The starting design is a 77-residue minibinder that rests two helices and nearby loops against its target, the putative electron transfer 4Fe-S subunit of a nitrite reductase from a Syntrophomonadaceae bacterium. All structures and binding effects described here come from computation, not experiment.

Target sequence: MKVISIPEYCLGCGLCEIYCAAQHDGYDGNVLKAYKRGQPAPRSGLIKFSHISWLNTCMNCNDAPCLNACISGAVRRDENGIIYIDENRCVQCYTCVMVCPYGHAQPSGKSGRIIKCDLCRDSSGSPACVSHCPNGALKLLQGGAEQ

Starting design: PPKKKKKEAHLNFLQEVIQQAEEDEEDDPEEDRKALILIIRAMIRILKRYDPEVLDEIEDKLDDEHRELFRMVRRQQ

Predicted structure:
């Protein structure tokens, strides 16, 4: 599973980042609540090059450098193939940040906790970035039909 | 990407968040105001870097109360 961008439809508005930030850490997609409680951080980044833009989301690589490099076993793959970080096991060595060729894992906030796109695996429905794109520039490519 | 659709997307987003703040009657209005400031700041950071002229158009379309808030955040950037 992964989210892909269709740059021809991307407005470059960055709303996907804002809604991504609001979908995690218990805010349940409520932007106002997320910003009342703290400084929510997006787990995907809008990339702009000239007049073209797209969202940099985790590719869930088959031979994932972040998974292979994690010394504590905190970087894991779930039963749906989604790569995520178990914060209870993470020791903040930042190796996953350094080895990802796409920059999907990043330190966040004053704590330096490592966050990355997890396709909103803990939420029901589509990823927040897909659901809130105002011009349909993002699509979820599912890995299979079994549910 | 067309600047007109980008402006509309940001206006719709801001108006929805403003409506949520107005309907949030059980909370402290000062905390809602602080959250709106942070949300506007995040949006301006994105637009200022890439599309600063869209900021003027968004500002002109806001009501008087929220236009002044938007201006205040822009001056801080």

On the binder's first helix, K5, K6 and H10 meet the target loop around L11 and C13, F13 sits among target L15, I18, Y19 and V31, and A21 touches target L32. On the second helix, A35, L38 and I39 gather around target Y35. The binder's D24, D27 and D32 form salt bridges with target K36, while its Y50 and D51 meet target K48.

## Step 1: K5->R

With K5->R in the binder's first helix, the design ranks lower than the start. The lysine lies against target L11, whereas the arginine finds no lasting partner. The binder shifts, and its K6 loses a hydrogen bond to the backbone of target L11. Since the charge is unchanged, side-chain shape probably matters here. The edit is dropped.

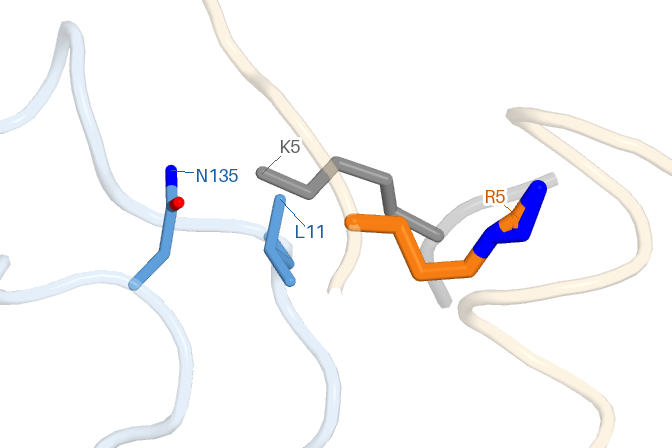
The K5->R edit near target L11 and N135, with the old side chain in gray, the new one in orange and target residues in blue. In every panel, a dashed line is a polar contact in that particular model; the description keeps to bonds found in a majority of the models.

## Step 2: L38->E

Predicted affinity increases with L38->E in the second helix. The leucine contacts target Y35. The glutamate keeps that contact, reaches target G38 and hydrogen-bonds with target Q39, as binder R45 now does too. Glutamate seems to suit this spot because its methylene groups can lie against the ring while its polar end faces the neighboring loop. This becomes the best design so far.

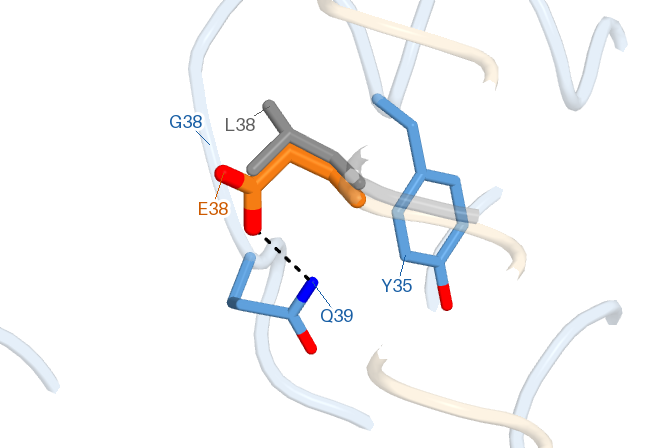
The L38->E edit with target Y35, G38 and Q39.

## Step 3: A42->S

A42->S, one turn further along, is predicted to be very damaging. The alanine only grazes target I18, Y35 and Q39, and the serine grazes Y35 alone. Binder E38 loses its contact with target G38 and its backbone hydrogen bond with Q39, and binder K5 leaves target L11. A hydroxyl may be hard to accommodate in this largely nonpolar space. Alanine stays.

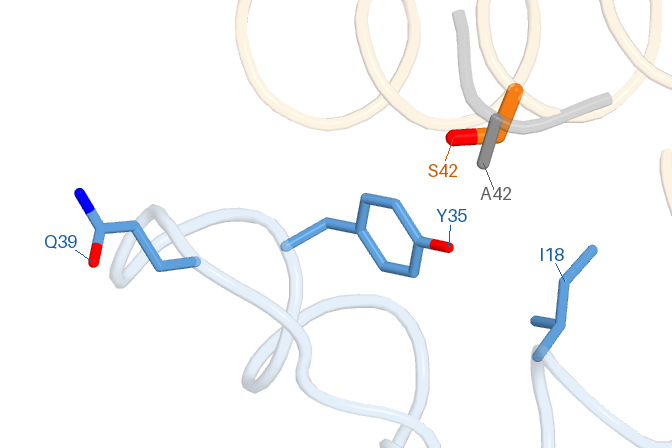
The A42->S edit with target I18, Y35 and Q39.

## Step 4: D24->Y

D24->Y, in the loop between the two helices, leaves computed binding about the same. The salt bridge to target K36 gives way to contact between the tyrosine and target L32, which binder V17 also picks up. The added nonpolar contact plausibly offsets the lost charge pair. The edit is not carried forward.

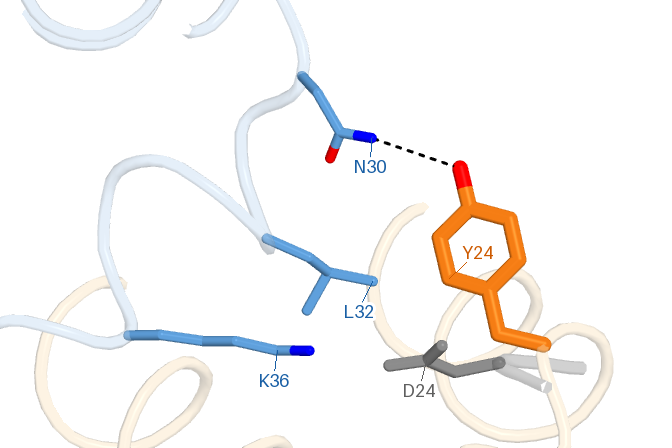
The D24->Y edit with target N30, L32 and K36.

## Step 5: A21->G

After A21->G in the first helix, the design ranks far lower. The alanine's methyl group rests on target L32. The glycine variant cannot be placed reliably on the target, so there are no new contacts to read. Glycine removes the methyl and tends to destabilize helices, and either effect could contribute. The edit is discarded.

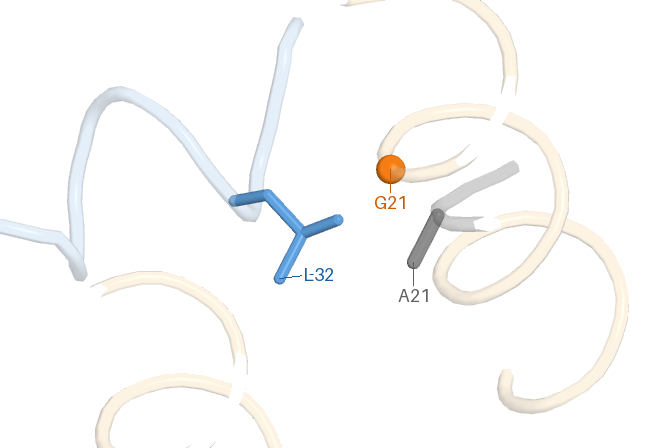
The A21->G edit beside target L32.

## Step 6: Q20->N

The neighboring edit Q20->N is predicted to be advantageous. Both amides only brush target L32, so their own contacts do not explain the gain. Elsewhere, binder V17 comes against target L32 and binder E31 against target K36, which may reflect slightly closer seating. The best design so far now carries N20 and E38.

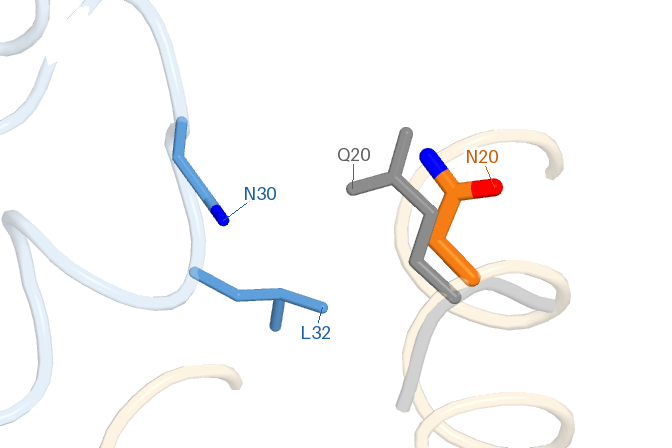
The Q20->N edit with target N30 and L32.

## Step 7: H10->L

Computed binding goes up sharply with H10->L in the first helix. The histidine touches target C13 and hydrogen-bonds to its backbone. The leucine gives up that bond but contacts both C13 and L15 of the target, suggesting that nonpolar fit is worth more on this patch. Binder Y50 also gains target S50, while binder I39 loses target L32. L10 joins the best design so far.

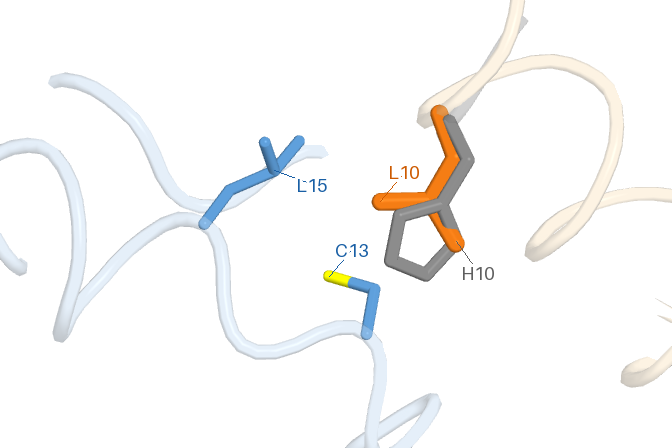
The H10->L edit with target C13 and L15.

## Step 8: Y50->W

Y50->W, at the end of the second helix, is predicted to be tolerated, with little change either way. Both rings lie against target K48 and S50. The larger one reaches no new partner, and the tyrosine's hydroxyl appears dispensable. Tyrosine is retained.

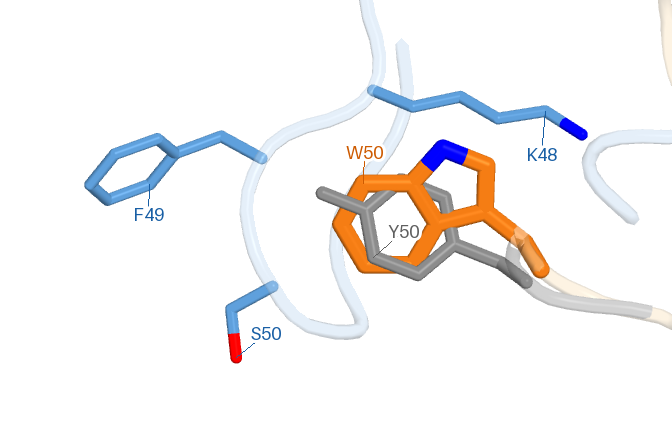
The Y50->W edit with target K48, F49 and S50.

## Step 9: D27->V

With D27->V in the loop between the helices, predicted affinity decreases. The aspartate sits against target K36 and forms a salt bridge with it, while the valine hardly reaches it. The lost charge pair is the likely cost, and unlike at binder position 24, no new contact compensates. The edit is dropped.

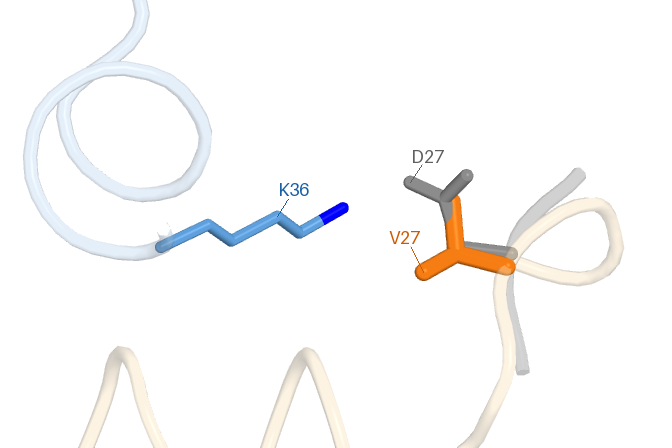
The D27->V edit beside target K36.

## Step 10: E38->L

E38->L restores the starting residue, and the design ranks lower than the best design so far. Where the glutamate engages target Y35, G38 and Q39, the leucine retains only G38, and binder A35 loses target L32. A leucine side chain cannot hydrogen-bond, so this reversal supports the idea that the polar link to target Q39 is useful. Glutamate stays.

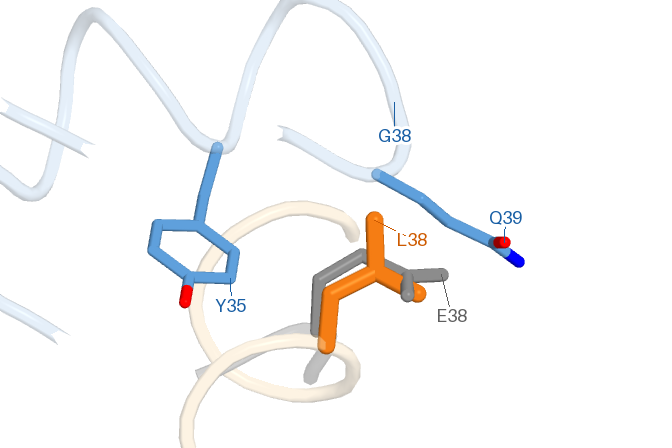
The E38->L edit with target Y35, G38 and Q39.

## Step 11: K6->M

Predicted affinity holds about steady with K6->M in the first helix. The lysine touches target L11 and C13 and hydrogen-bonds to the L11 backbone, but sits near the like charge of target K48. Methionine loses the bond, removes the charge and adds contact with target G12. These effects may roughly cancel, and the edit is not kept.

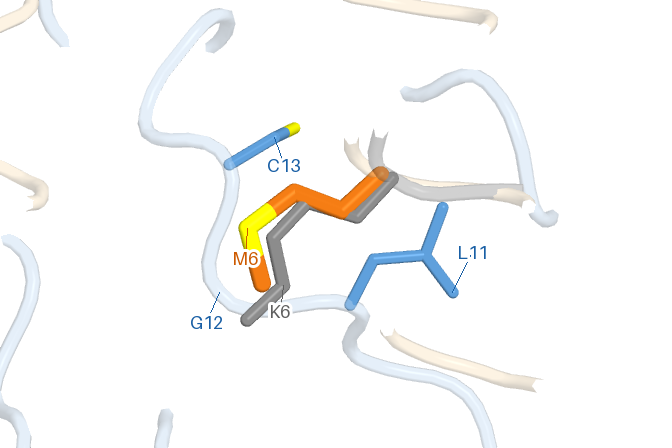
The K6->M edit with target L11, G12 and C13.

## Step 12: D27->W

Computed binding goes down with the loop edit D27->W. The salt bridge to target K36 disappears, and the tryptophan, for all its size, settles nowhere on the target. A small and a large nonpolar residue have now both fallen short here, which points to the aspartate's charge as the useful feature. Aspartate is retained.

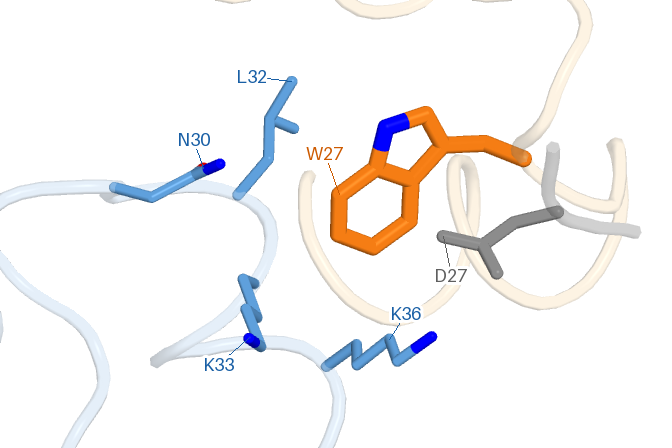
The D27->W edit with target N30, L32, K33 and K36.

## Step 13: K5->L

K5->L in the first helix is predicted to be highly damaging. The lysine's contact with target L11 dwindles to a light touch of leucine on target L11 and N135. As arginine also loses this contact, lysine's slender, unbranched chain may fit particularly well, though the contacts alone do not account for so large a drop. The edit is discarded.

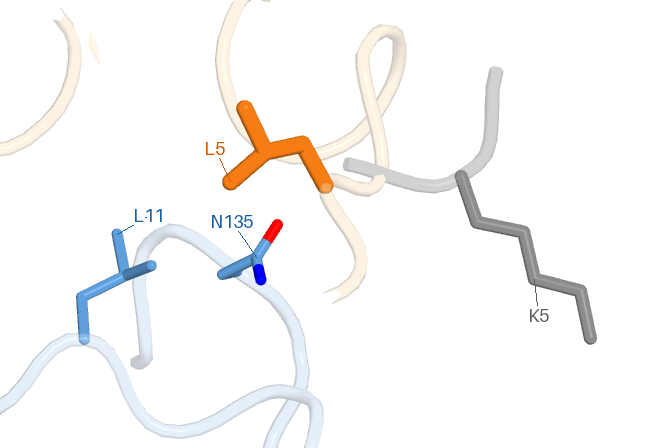
The K5->L edit near target L11 and N135, with the old binder laid onto the new pose.

## Step 14: K6->R

The design ranks lower with K6->R. Arginine preserves the lysine's contacts with target L11 and C13, including the backbone hydrogen bond. The losses lie further away: binder F13 leaves target V31, binder Y50 leaves target S50, and binder D51 no longer pairs with target K48. Making room for the bulkier tip may disturb the fit elsewhere. Lysine stays.

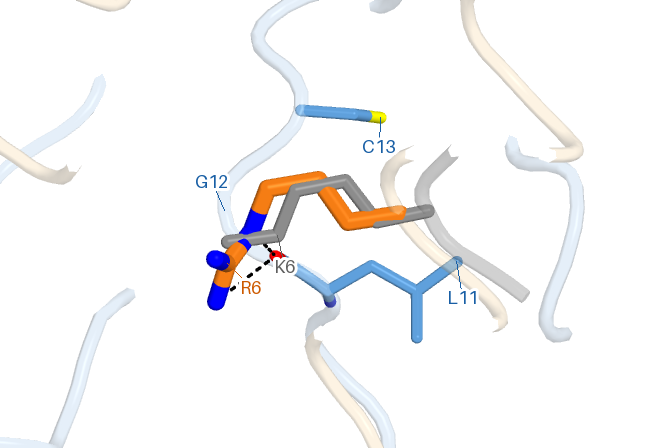
The K6->R edit with target L11, G12 and C13.

## Step 15: I39->M

Predicted affinity decreases steeply with I39->M in the second helix. Both side chains contact target V31 and Y35, while binder I46 loses target I18 and binder K6 gains target G12. Such modest changes explain little of the drop. One possibility is that compact, branched isoleucine fills this space better than flexible methionine. The edit is dropped.

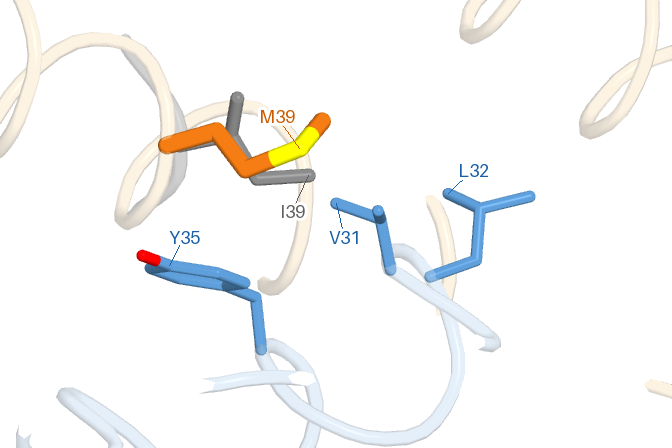
The I39->M edit with target V31, L32 and Y35.

## Step 16: Y50->L

With Y50->L, the design ranks about level with the best design so far. In place of the ring's contacts with target K48 and S50, the leucine touches target L46 and makes a backbone hydrogen bond with K48. Binder D51 loses its salt bridge to target K48, while binder R49 gains one to target E17. This region seems to have comparable alternative arrangements. Tyrosine is retained.

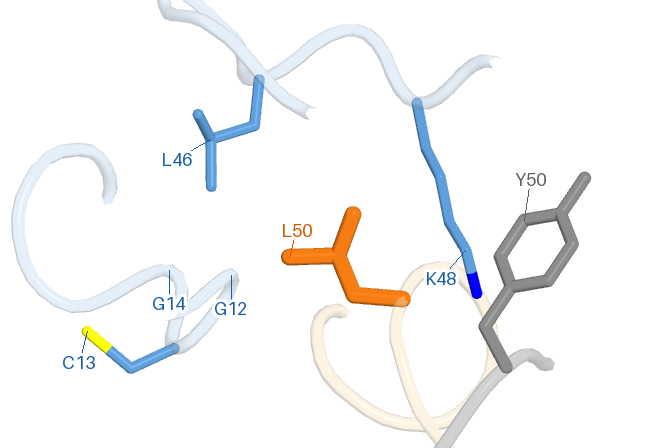
The Y50->L edit near target G12, C13, G14, L46 and K48, with the old binder laid onto the new pose.

## Step 17: D51->S

D51->S, in the loop after the second helix, is predicted to be damaging. The salt bridge to target K48 is replaced by a hydrogen bond to the backbone of target G12, and binder Y50 moves from target S50 to L46. Removing a negative charge near that lysine may be the cost, although step 16 shows that the bridge itself can be traded for other contacts. Aspartate stays.

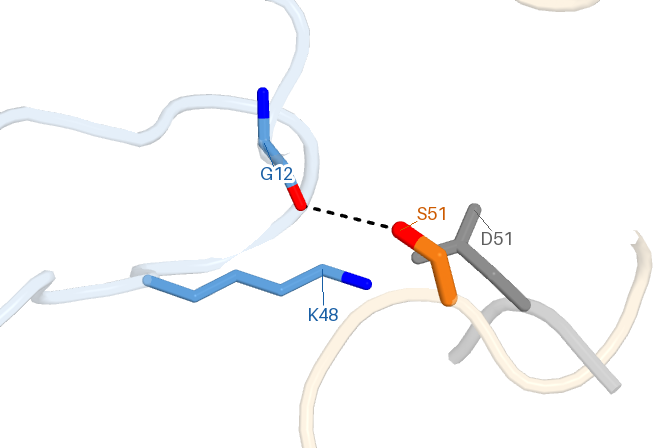
The D51->S edit with target G12 and K48.

## Step 18: Y50->I

Computed binding is essentially unchanged by Y50->I. The isoleucine leaves target S50 and contacts target G12, C13, L46 and K48, with a backbone hydrogen bond to K48. Meanwhile binder I46 and D51 lose their polar links to that lysine, and binder F13 loses target V31. The local gains appear to be offset elsewhere, and the edit is not kept.

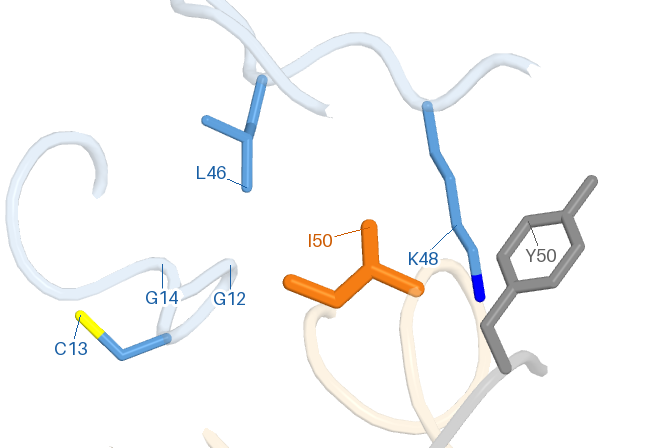
The Y50->I edit near target G12, C13, G14, L46 and K48, with the old binder laid onto the new pose.

## Step 19: I39->D

With I39->D in the second helix, the design ranks far lower. The isoleucine's contacts with target V31 and Y35 vanish, and the aspartate instead touches target L32 and pairs with target K36. The binder shifts, taking its K6 off target L11 and its L10 off target L15. A charged group probably suits this nonpolar site poorly, even with a salt bridge within reach. The edit is discarded.

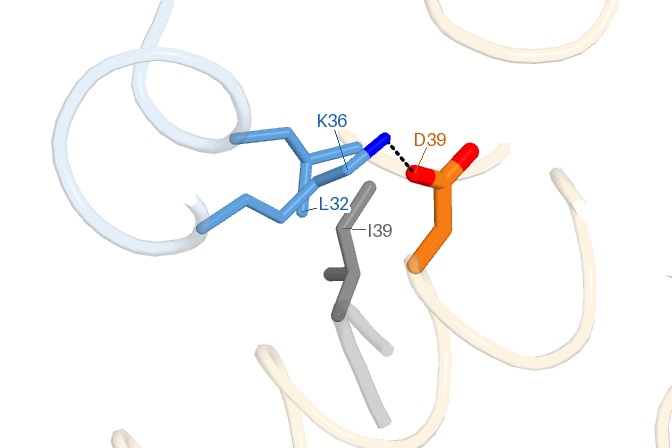
The I39->D edit near target L32 and K36, with the old binder laid onto the new pose.

## The final design and what the target favors

The best design overall is the one from step 7, which combines H10->L, Q20->N and L38->E and ranks far higher than the start.

Final design: PPKKKKKEALLNFLQEVIQNAEEDEEDDPEEDRKALIEIIRAMIRILKRYDPEVLDEIEDKLDDEHRELFRMVRRQQ

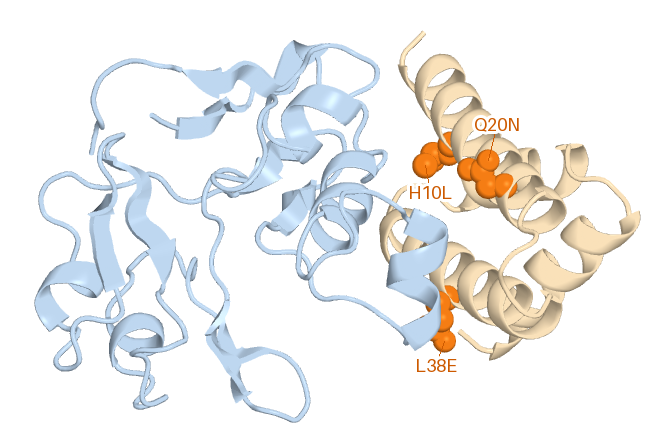
The whole final complex, with the target in pale blue, the binder in pale orange and the side chains that differ from the start as orange spheres.

The predictions favor a closely fitted nonpolar center. On the binder, that means leucine at 10 against target C13 and L15, alanine at 21 against target L32, isoleucine at 39 against target V31 and Y35, and alanine over serine at 42. Binder F13, A35 and I46 also contribute contacts, though no step tests them.

Around this center, the predictions favor specific polar partners: glutamate at binder position 38 for target Q39, aspartate at 27 for target K36 and aspartate at 51 near target K48. They also prefer lysine at binder position 5, lysine or methionine at 6 and, for unclear reasons, asparagine over glutamine at 20. There is more freedom at binder position 24, which accepts tyrosine, and at 50, where tyrosine, tryptophan, leucine and isoleucine rank alike.

The edits to avoid, by these predictions, are arginine at 5 or 6, nonpolar residues at 27, leucine at 38 and serine at 51. The largest computed losses come from leucine at 5, glycine at 21, serine at 42, and methionine or aspartate at 39.